# Nanobody mutations at a helical face of ribosomal protein bS6

Target, small ribosomal subunit protein bS6: MRHYEVMVILDPDLEERAVSPLIETFLAVVRNGGGKVEKVDTWGRRRLSYEINKKPEGIYSVIDINATPDVVKELDRQLNLNESVLRTKVLRPETH

Starting nanobody: EVQLVESGGGLVQAGGSLRLSCVASGITLSKPITAWYRQPPGNERDWVATILNGIPYYADSVKGRFTVSRDNAKNTLYLQMNSLEPEDTATYYCWDYKHVIWGQGTLVTVSS

Backbone model:
């Protein structure tokens, strides 16, 4: 078990109502793999430093989890297959 | 016209089984994400099971008892519910995230 931050940039054309359920769907990957979701922080629309799929904005969400590397790898794989997910970044916060 | 229609609910004794169906019309069910939710009487809607890119995931409360599946040729999502408990009593909904729509629901009542 290790602590990860997973940053997800979502398609800004998603309806606001769809954002939370979409994120919850991916959290199921973590929980079913024996991981634990610590925090979900969704920041709303933000302008991207460059366009992704011709979209100048994205909806940012940061997910703090404790999981095995294999679970995080599977989460990242599932995220990258979804057309509403523009970008992902998996980070290991600095241990103190 | 876009519709999701759930069916297969009913009254069943504890320990029994039911199979729910959700037939979509006017859309193709979203291949990456389709889901079942339930709303117990007087409570909020709870997640039950999801198929994400062909892989099933379950809430802890139903894991091992429920099986979600999808038949793409029939545009239908299924939920096989075994070993039903009174706590499973709820209106069950299918859901498609891409179109952000819910069906009308099908009531499942599990008697003790």
């Amino acid at each position: 078990m290790r602590h990860y931050e997973v940053m997800v940039i979502l398609d800004p054309d998603l309806e606001e109502r769809a954002v939370s359920p979409l994120i919850e769907t991916f959290l199921a990957v973590v929980r079913n793999g024996g991981g634990k979701v610590e925090k979900v922080d969704t920041w709303g629309r933000r302008r991207l430093s460059y366009e992704i799929n011709k979209k100048p904005e994205g909806i940012y969400s940061v997910i703090d989890i404790n999981a095995t590397p294999d679970v995080v790898k599977e989460l990242d794989r599932q995220l990258n297959l979804n057309e509403s997910v523009l970008r992902t970044k998996v980070l290991r916060p600095e241990t103190h | 016209e876009v519709q999701l229609v759930e069916s297969g609910g009913g009254l069943v004794q504890a320990g029994g089984s039911l199979r729910l169906s959700c037939v979509a019309s006017g859309i193709t069910l979203s291949k990456p994400i389709t889901a079942w939710y339930r709303q117990p009487p007087g409570n909020e809607r709870d997640w039950v099971a999801t198929i994400l890119n062909g892989i099933p995931y379950y809430a802890d409360s139903v894991k091992g008892r429920f099986t979600v599946s999808r038949d793409n040729a029939k545009n239908t999502l299924y939920l096989q519910m075994n070993s039903l408990e009174p706590e499973d009593t709820a209106t069950y909904y299918c859901w498609d995230y891409k179109h952000v729509i819910w069906g009308q629901g099908t009531l499942v009542t599990v008697s003790s």

The site spans two target helices, one carrying A18, P21, L22, T25, F26, A28, V29 and N32, the other E74, Q78 and L81, along with nearby loops. The binder's CDR3 lies near P21, while CDR2 reaches across both helices. Numbering is sequential along each chain and follows no antibody scheme. All structures and outcomes here are computed predictions, and none comes from an experiment.

## The three CDR loops

The first design mutates I to L at position 55 and Y to W at position 97. I55 only grazes the target's E74, R77 and Q78, while Y97 touches L22 and hydrogen-bonds to N82 and S84. The design ranks higher than the start and becomes the running best. L55 remains peripheral, but W97 trades the hydrogen bonds for contact with L14, P21 and L22. Its broad ring plausibly suits this nonpolar patch, though the paired mutations share the credit.

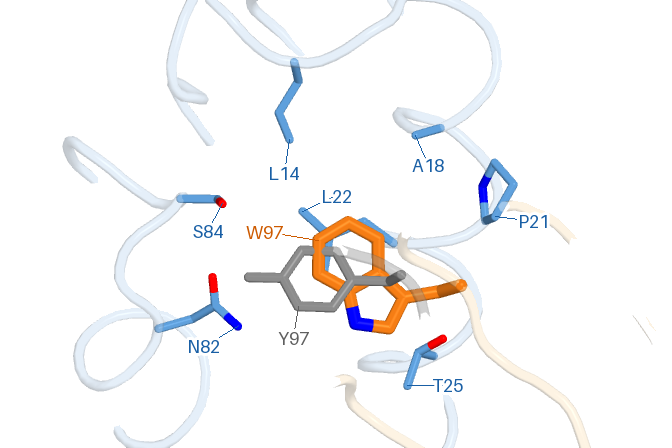
Y to W at position 97 near target L14, P21, L22, N82 and S84, with the old side chain gray, the new one orange and target residues blue. Each close-up shows one of several predicted models, with close polar atoms joined by dashes; the description keeps to bonds found in a majority of the models.

Next come G to D at position 54 and Y to L at position 57. G54 has no lasting contact; Y57 lies against target A28, V29, N32 and Q78 and hydrogen-bonds to E74 and Q78. The pair is predicted to stabilize the complex greatly, and both are carried forward. D54 also finds no lasting partner. L57 keeps A28, V29 and N32, L55 settles against Q78, and W97 gains a hydrogen bond to the A18 backbone. A smaller side chain at 57 may let the binder sit more snugly.

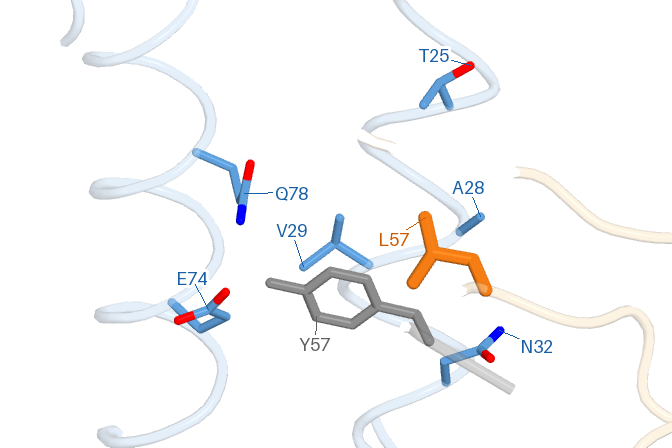
Y to L at position 57, with target A28, V29, N32, E74 and Q78.

The following design changes P to G at position 32, which brushes target N82, and V to W at position 100, which touches R17. It ranks higher and takes over as the running best. G32 has no persistent contact, whereas W100 covers R17, A18 and P21. The added ring surface is a likely contributor, although altered CDR1 flexibility could also matter.

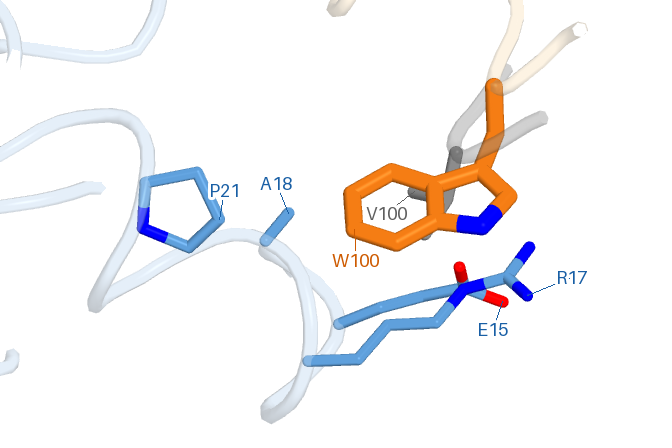
V to W at position 100, with target E15, R17, A18 and P21.

## CDR3 and the target's P21 region

W to L at position 97 is paired with W to V at position 100. W97 contacts target L14, A18 and L22 and bonds to the A18 backbone; W100 covers R17, A18 and P21. The mutations are predicted to be deleterious, so both tryptophans stay. L97 touches A18, P21 and L22 but misses L14 and has no side-chain hydrogen-bond donor. V100 meets E15, R17 and A18. The smaller side chains probably cover this surface less fully.

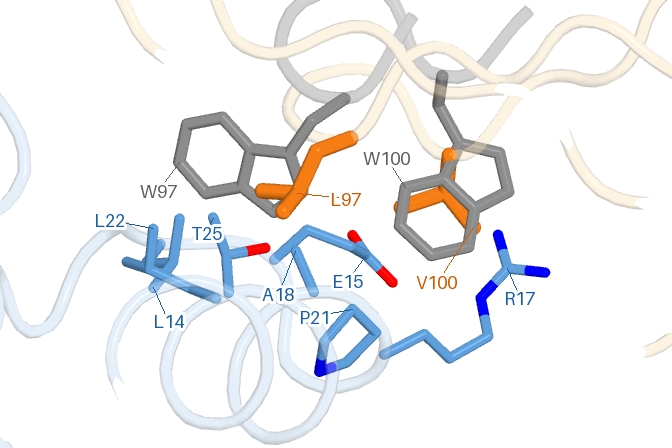
W to L at position 97 and W to V at position 100, with target L14, R17, A18, P21 and L22.

## CDR2 and its neighbors across both helices

One design combines L to A at position 52 with Y to P at position 58. L52 rests against target T25, F26 and Q78, and the Y58 backbone hydrogen-bonds to N32. It ranks lower than the running best. A52 has only a backbone bond to Q78, P58 scarcely reaches N32, and the binder's K63 loses its bond to the N32 backbone. Alanine likely leaves space unfilled, and proline lacks a backbone NH.

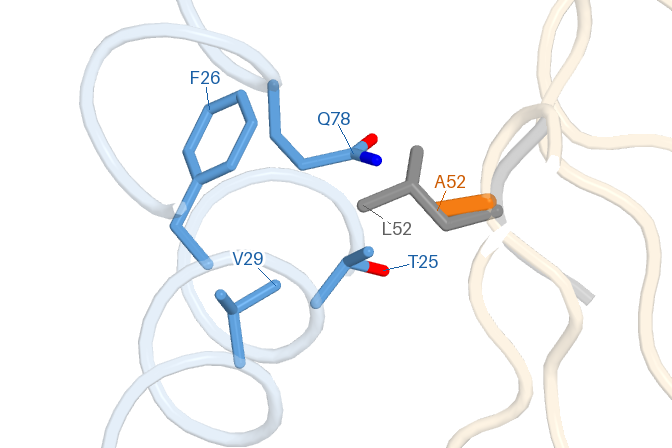
L to A at position 52, with target T25, F26, V29 and Q78.

N to L at position 53 comes with L to M at position 57. N53 hydrogen-bonds to target Q78, and L57 contacts A28, V29 and N32. The design ranks far lower and is set aside. Its placement on the target is too uncertain to read contacts from. Leucine cannot replace asparagine's side-chain hydrogen bond, but the cause remains open.

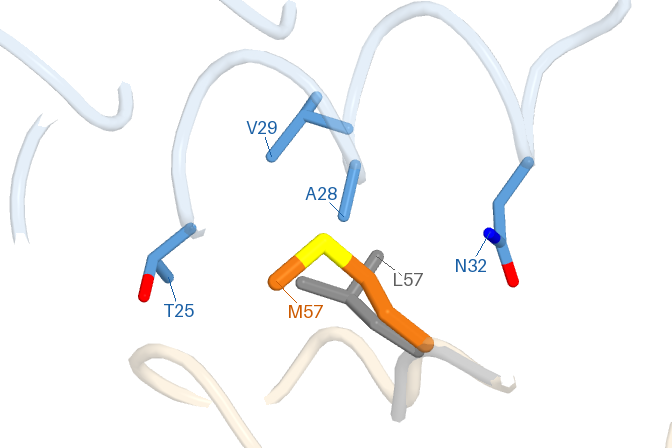
L to M at position 57, laid onto the running best's pose beside target T25, A28, V29 and N32.

Another design makes L to Q at position 57 and L from W at position 97, the residues facing target A28, V29 and N32 and target L14, A18 and L22, respectively. It is predicted to impair binding severely and is dropped. Q57 bonds to the T25 backbone in place of leucine's contacts, L97 again misses L14, and the binder's Y58 and K63 both release N32. New contacts between binder K31 and target E83 do not compensate. A polar amide may be poorly suited to the nonpolar A28 and V29.

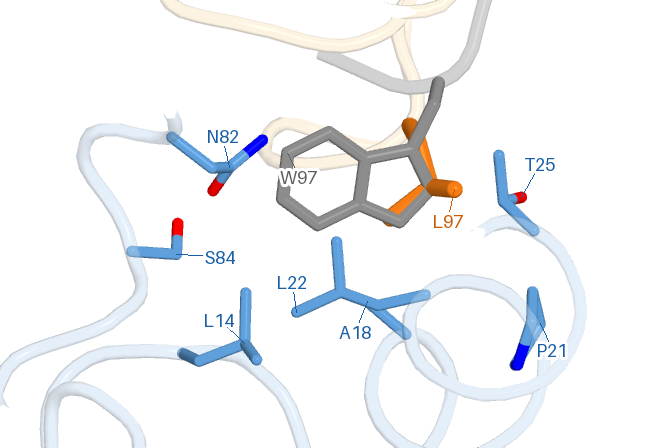
W to L at position 97, with target L14, A18, P21 and L22.

N to H at position 53 accompanies I replacing L at position 55. N53 bonds to target Q78, while L55 touches V29, E74 and Q78. The pair is predicted to be neutral, and the running best is unchanged. H53 keeps the Q78 bond, adds one to N82 and touches L81, and the binder's D54 forms a salt bridge with R77. I55 retains only Q78, and binder I33 leaves T25. Gains and losses may cancel.

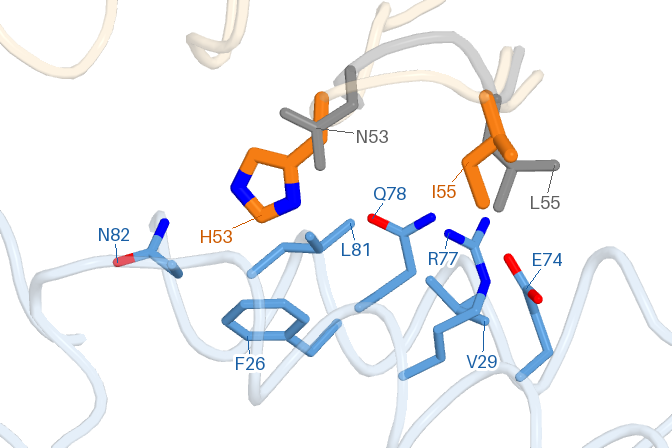
N to H at position 53 and L to I at position 55, with target V29, E74, R77, Q78, L81 and N82.

The next mutations are T to Y at position 50, which just reaches target T25, and Y to G at position 58, whose backbone bonds to N32. Together they are predicted to destabilize the complex strongly, and neither is kept. Y50 presses against T25, but G58 and the binder's K63 no longer hold N32. Glycine may loosen the strand, or the added ring may crowd the interface.

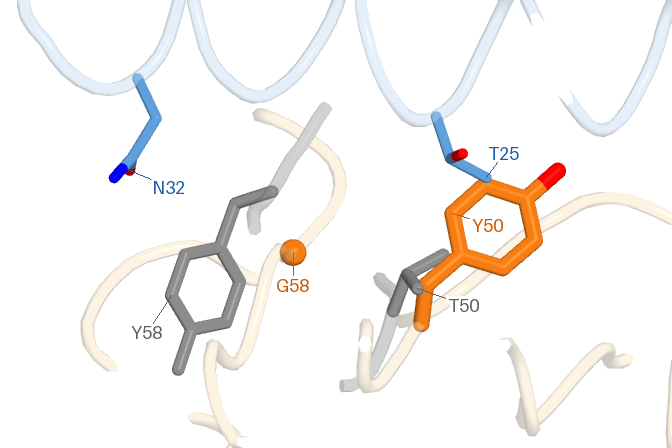
T to Y at position 50 and Y to G at position 58, with target T25 and N32.

T to V at position 50 is then tested with L to P at position 52. T50 skims target T25, and L52 contacts T25, F26 and Q78. This design ranks far below the running best, with no reliable bound arrangement. Proline could distort CDR2 while removing leucine's reach, though no contacts are available to support that reading.

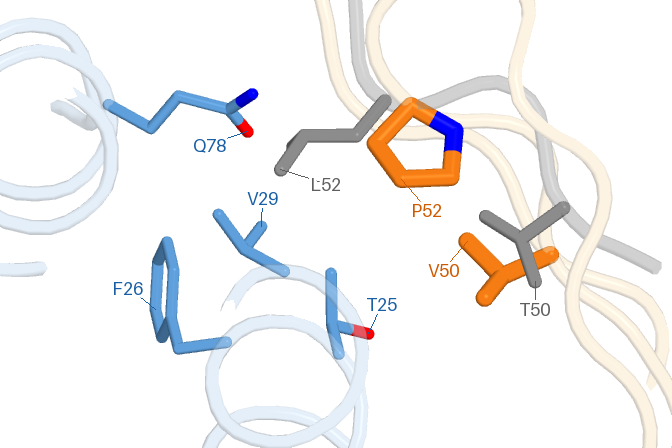
T to V at position 50 and L to P at position 52, with target T25, F26, V29 and Q78.

## The target's N32, Q78 and R17 edges

Y to T at position 58 joins W to E at position 100. Y58 makes its backbone bond to target N32, and W100 lies over R17, A18 and P21. The combination is predicted to impair binding and is discarded. T58 preserves the backbone bond, although binder K63 loses its own. E100 forms a salt bridge with R17, but an exposed charge pair may be worth less than the ring's coverage.

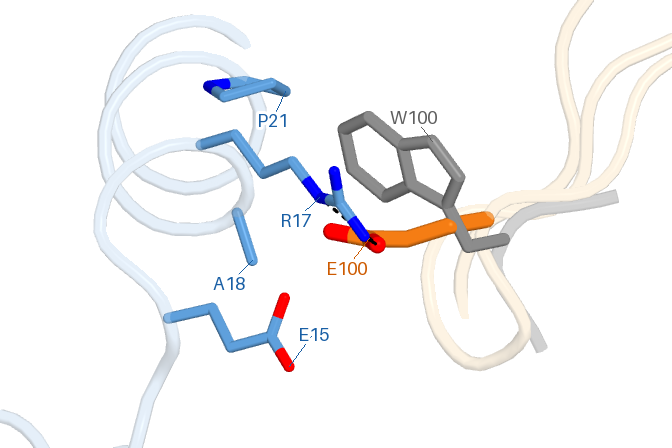
W to E at position 100, with target E15, R17, A18 and P21.

I to P at position 33 and L to Y at position 55 follow. I33 touches target T25; L55 touches V29, E74 and Q78. The design ranks lower and is not retained. P33 shifts to L22, and Y55 keeps leucine's partners while adding a hydrogen bond to N32. However, binder L57 loses V29, and Y58 and K63 lose N32, suggesting that the tyrosine displaces its neighbors.

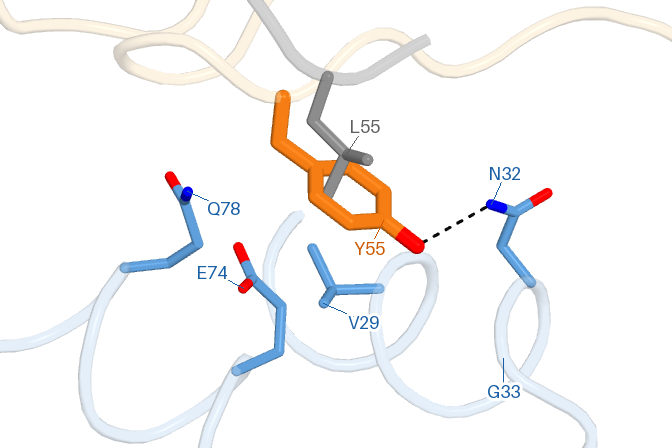
L to Y at position 55, with target V29, N32, E74 and Q78.

A further design takes L to T at position 52 and N to W at position 53. L52 spans target T25, F26 and Q78, and N53 bonds to Q78. The pair is predicted to be strongly deleterious and is left behind. T52 keeps T25 and hydrogen-bonds to Q78 but loses F26, while W53 touches L81 without bonding to Q78. Polar contacts at 52 apparently cannot offset the other changes.

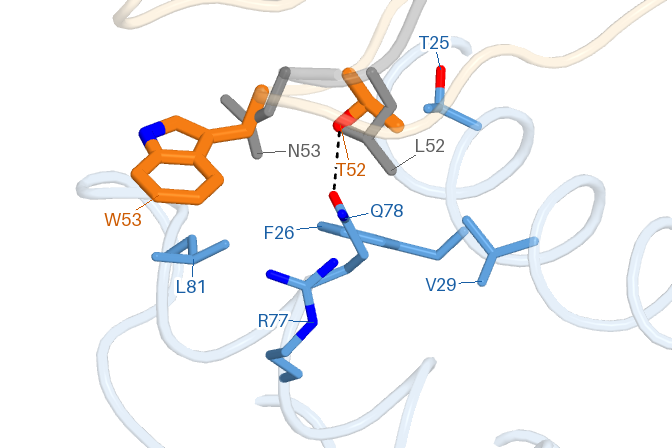
L to T at position 52 and N to W at position 53, with target T25, F26, Q78 and L81.

Leucine enters twice in the next design: I to L at position 33, against target T25, and Y to L at position 58, backbone-bonded to N32. It ranks below the running best. Both interactions persist, so the contacts do not account for the decline.

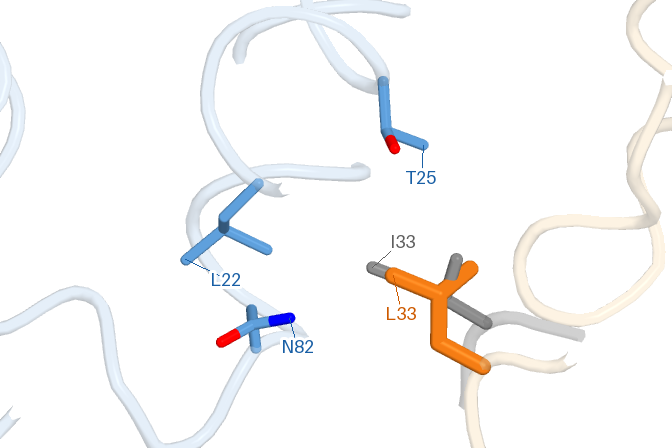
I to L at position 33, with target L22, T25 and N82.

N to I at position 53 is combined with W to Q at position 100. N53 bonds to target Q78, and W100 covers R17, A18 and P21. The mutations are predicted to destabilize the complex and are not adopted. I53 merely brushes L81, Q100 misses P21, and binder L52 loses F26. The binder's D54 gains bonds to R77 and Q78 but approaches the like-charged E74. Reduced nonpolar contact is a plausible cost.

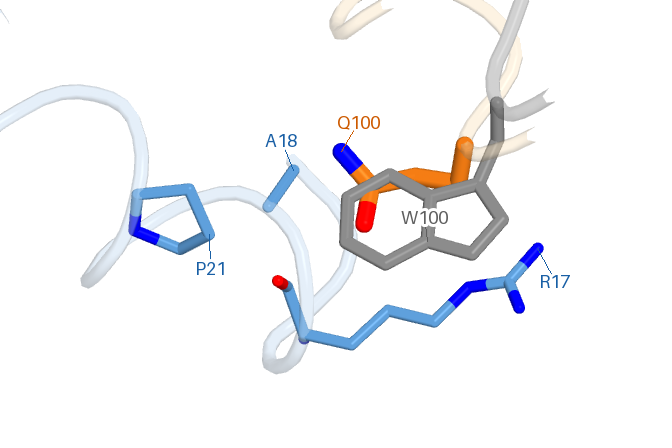
W to Q at position 100, with target R17, A18 and P21.

N to Y at position 53 and W to E at position 100 again alter the residues that meet target Q78 and the R17, A18 and P21 patch. The design ranks far lower, and its binding geometry is uncertain. E100 was less damaging alongside T58, which tentatively points to tyrosine's bulk at 53.

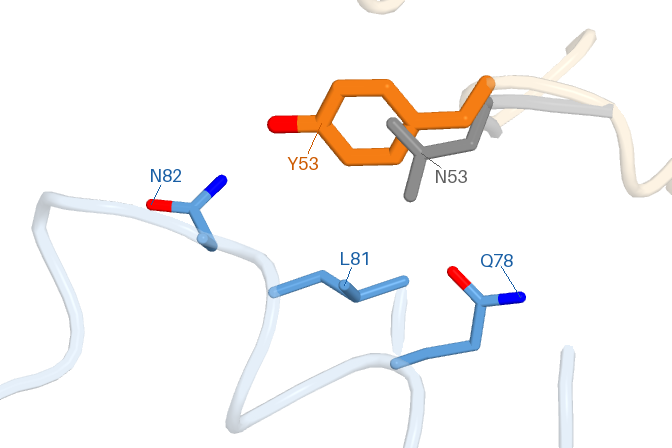
N to Y at position 53, laid onto the running best's pose beside target Q78, L81 and N82.

## The interface as a whole

The best design overall carries G32, D54, L55, L57, W97 and W100. It ranks far higher than the start, and its interface is predicted with confidence.

Final nanobody: EVQLVESGGGLVQAGGSLRLSCVASGITLSKGITAWYRQPPGNERDWVATILNDLPLYADSVKGRFTVSRDNAKNTLYLQMNSLEPEDTATYYCWDWKHWIWGQGTLVTVSS

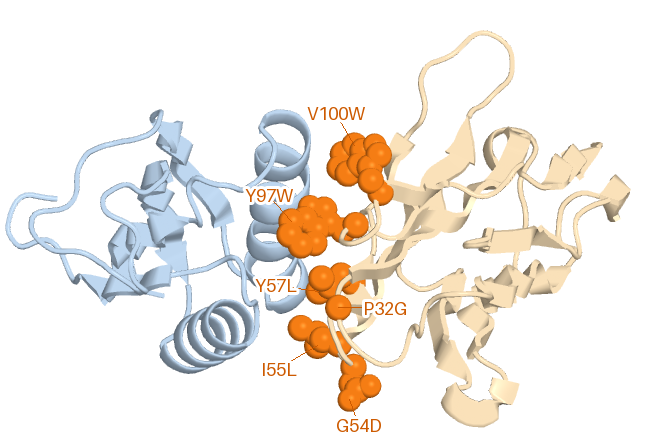
The final complex, with the target pale blue, the binder pale orange and side chains that differ from the start as orange spheres.

Because mutations come in pairs, preferences at single positions remain inferences. The predictions favor broad aromatic side chains in CDR3, with W97 against target L14, A18 and L22, W100 over R17, A18 and P21, and W95 beside P21. In CDR2 they favor leucines: L52 against T25 and F26, L55 between V29 and Q78, and L57 over A28 and V29. Position 53 suits a compact polar partner for Q78, asparagine or possibly histidine. The binder's I33 and W47 add nonpolar contact, while Y58 and K63 hold target N32.

The predictions disfavor shrinking the tryptophans at 97 and 100, trading nonpolar coverage for polar bonds at 52, 57 or 100, and placing aliphatic or large aromatic residues at 53. Proline at 33, 52 or 58, glycine at 58, and tyrosine at 50 or 55 also appear only in lower-ranking designs.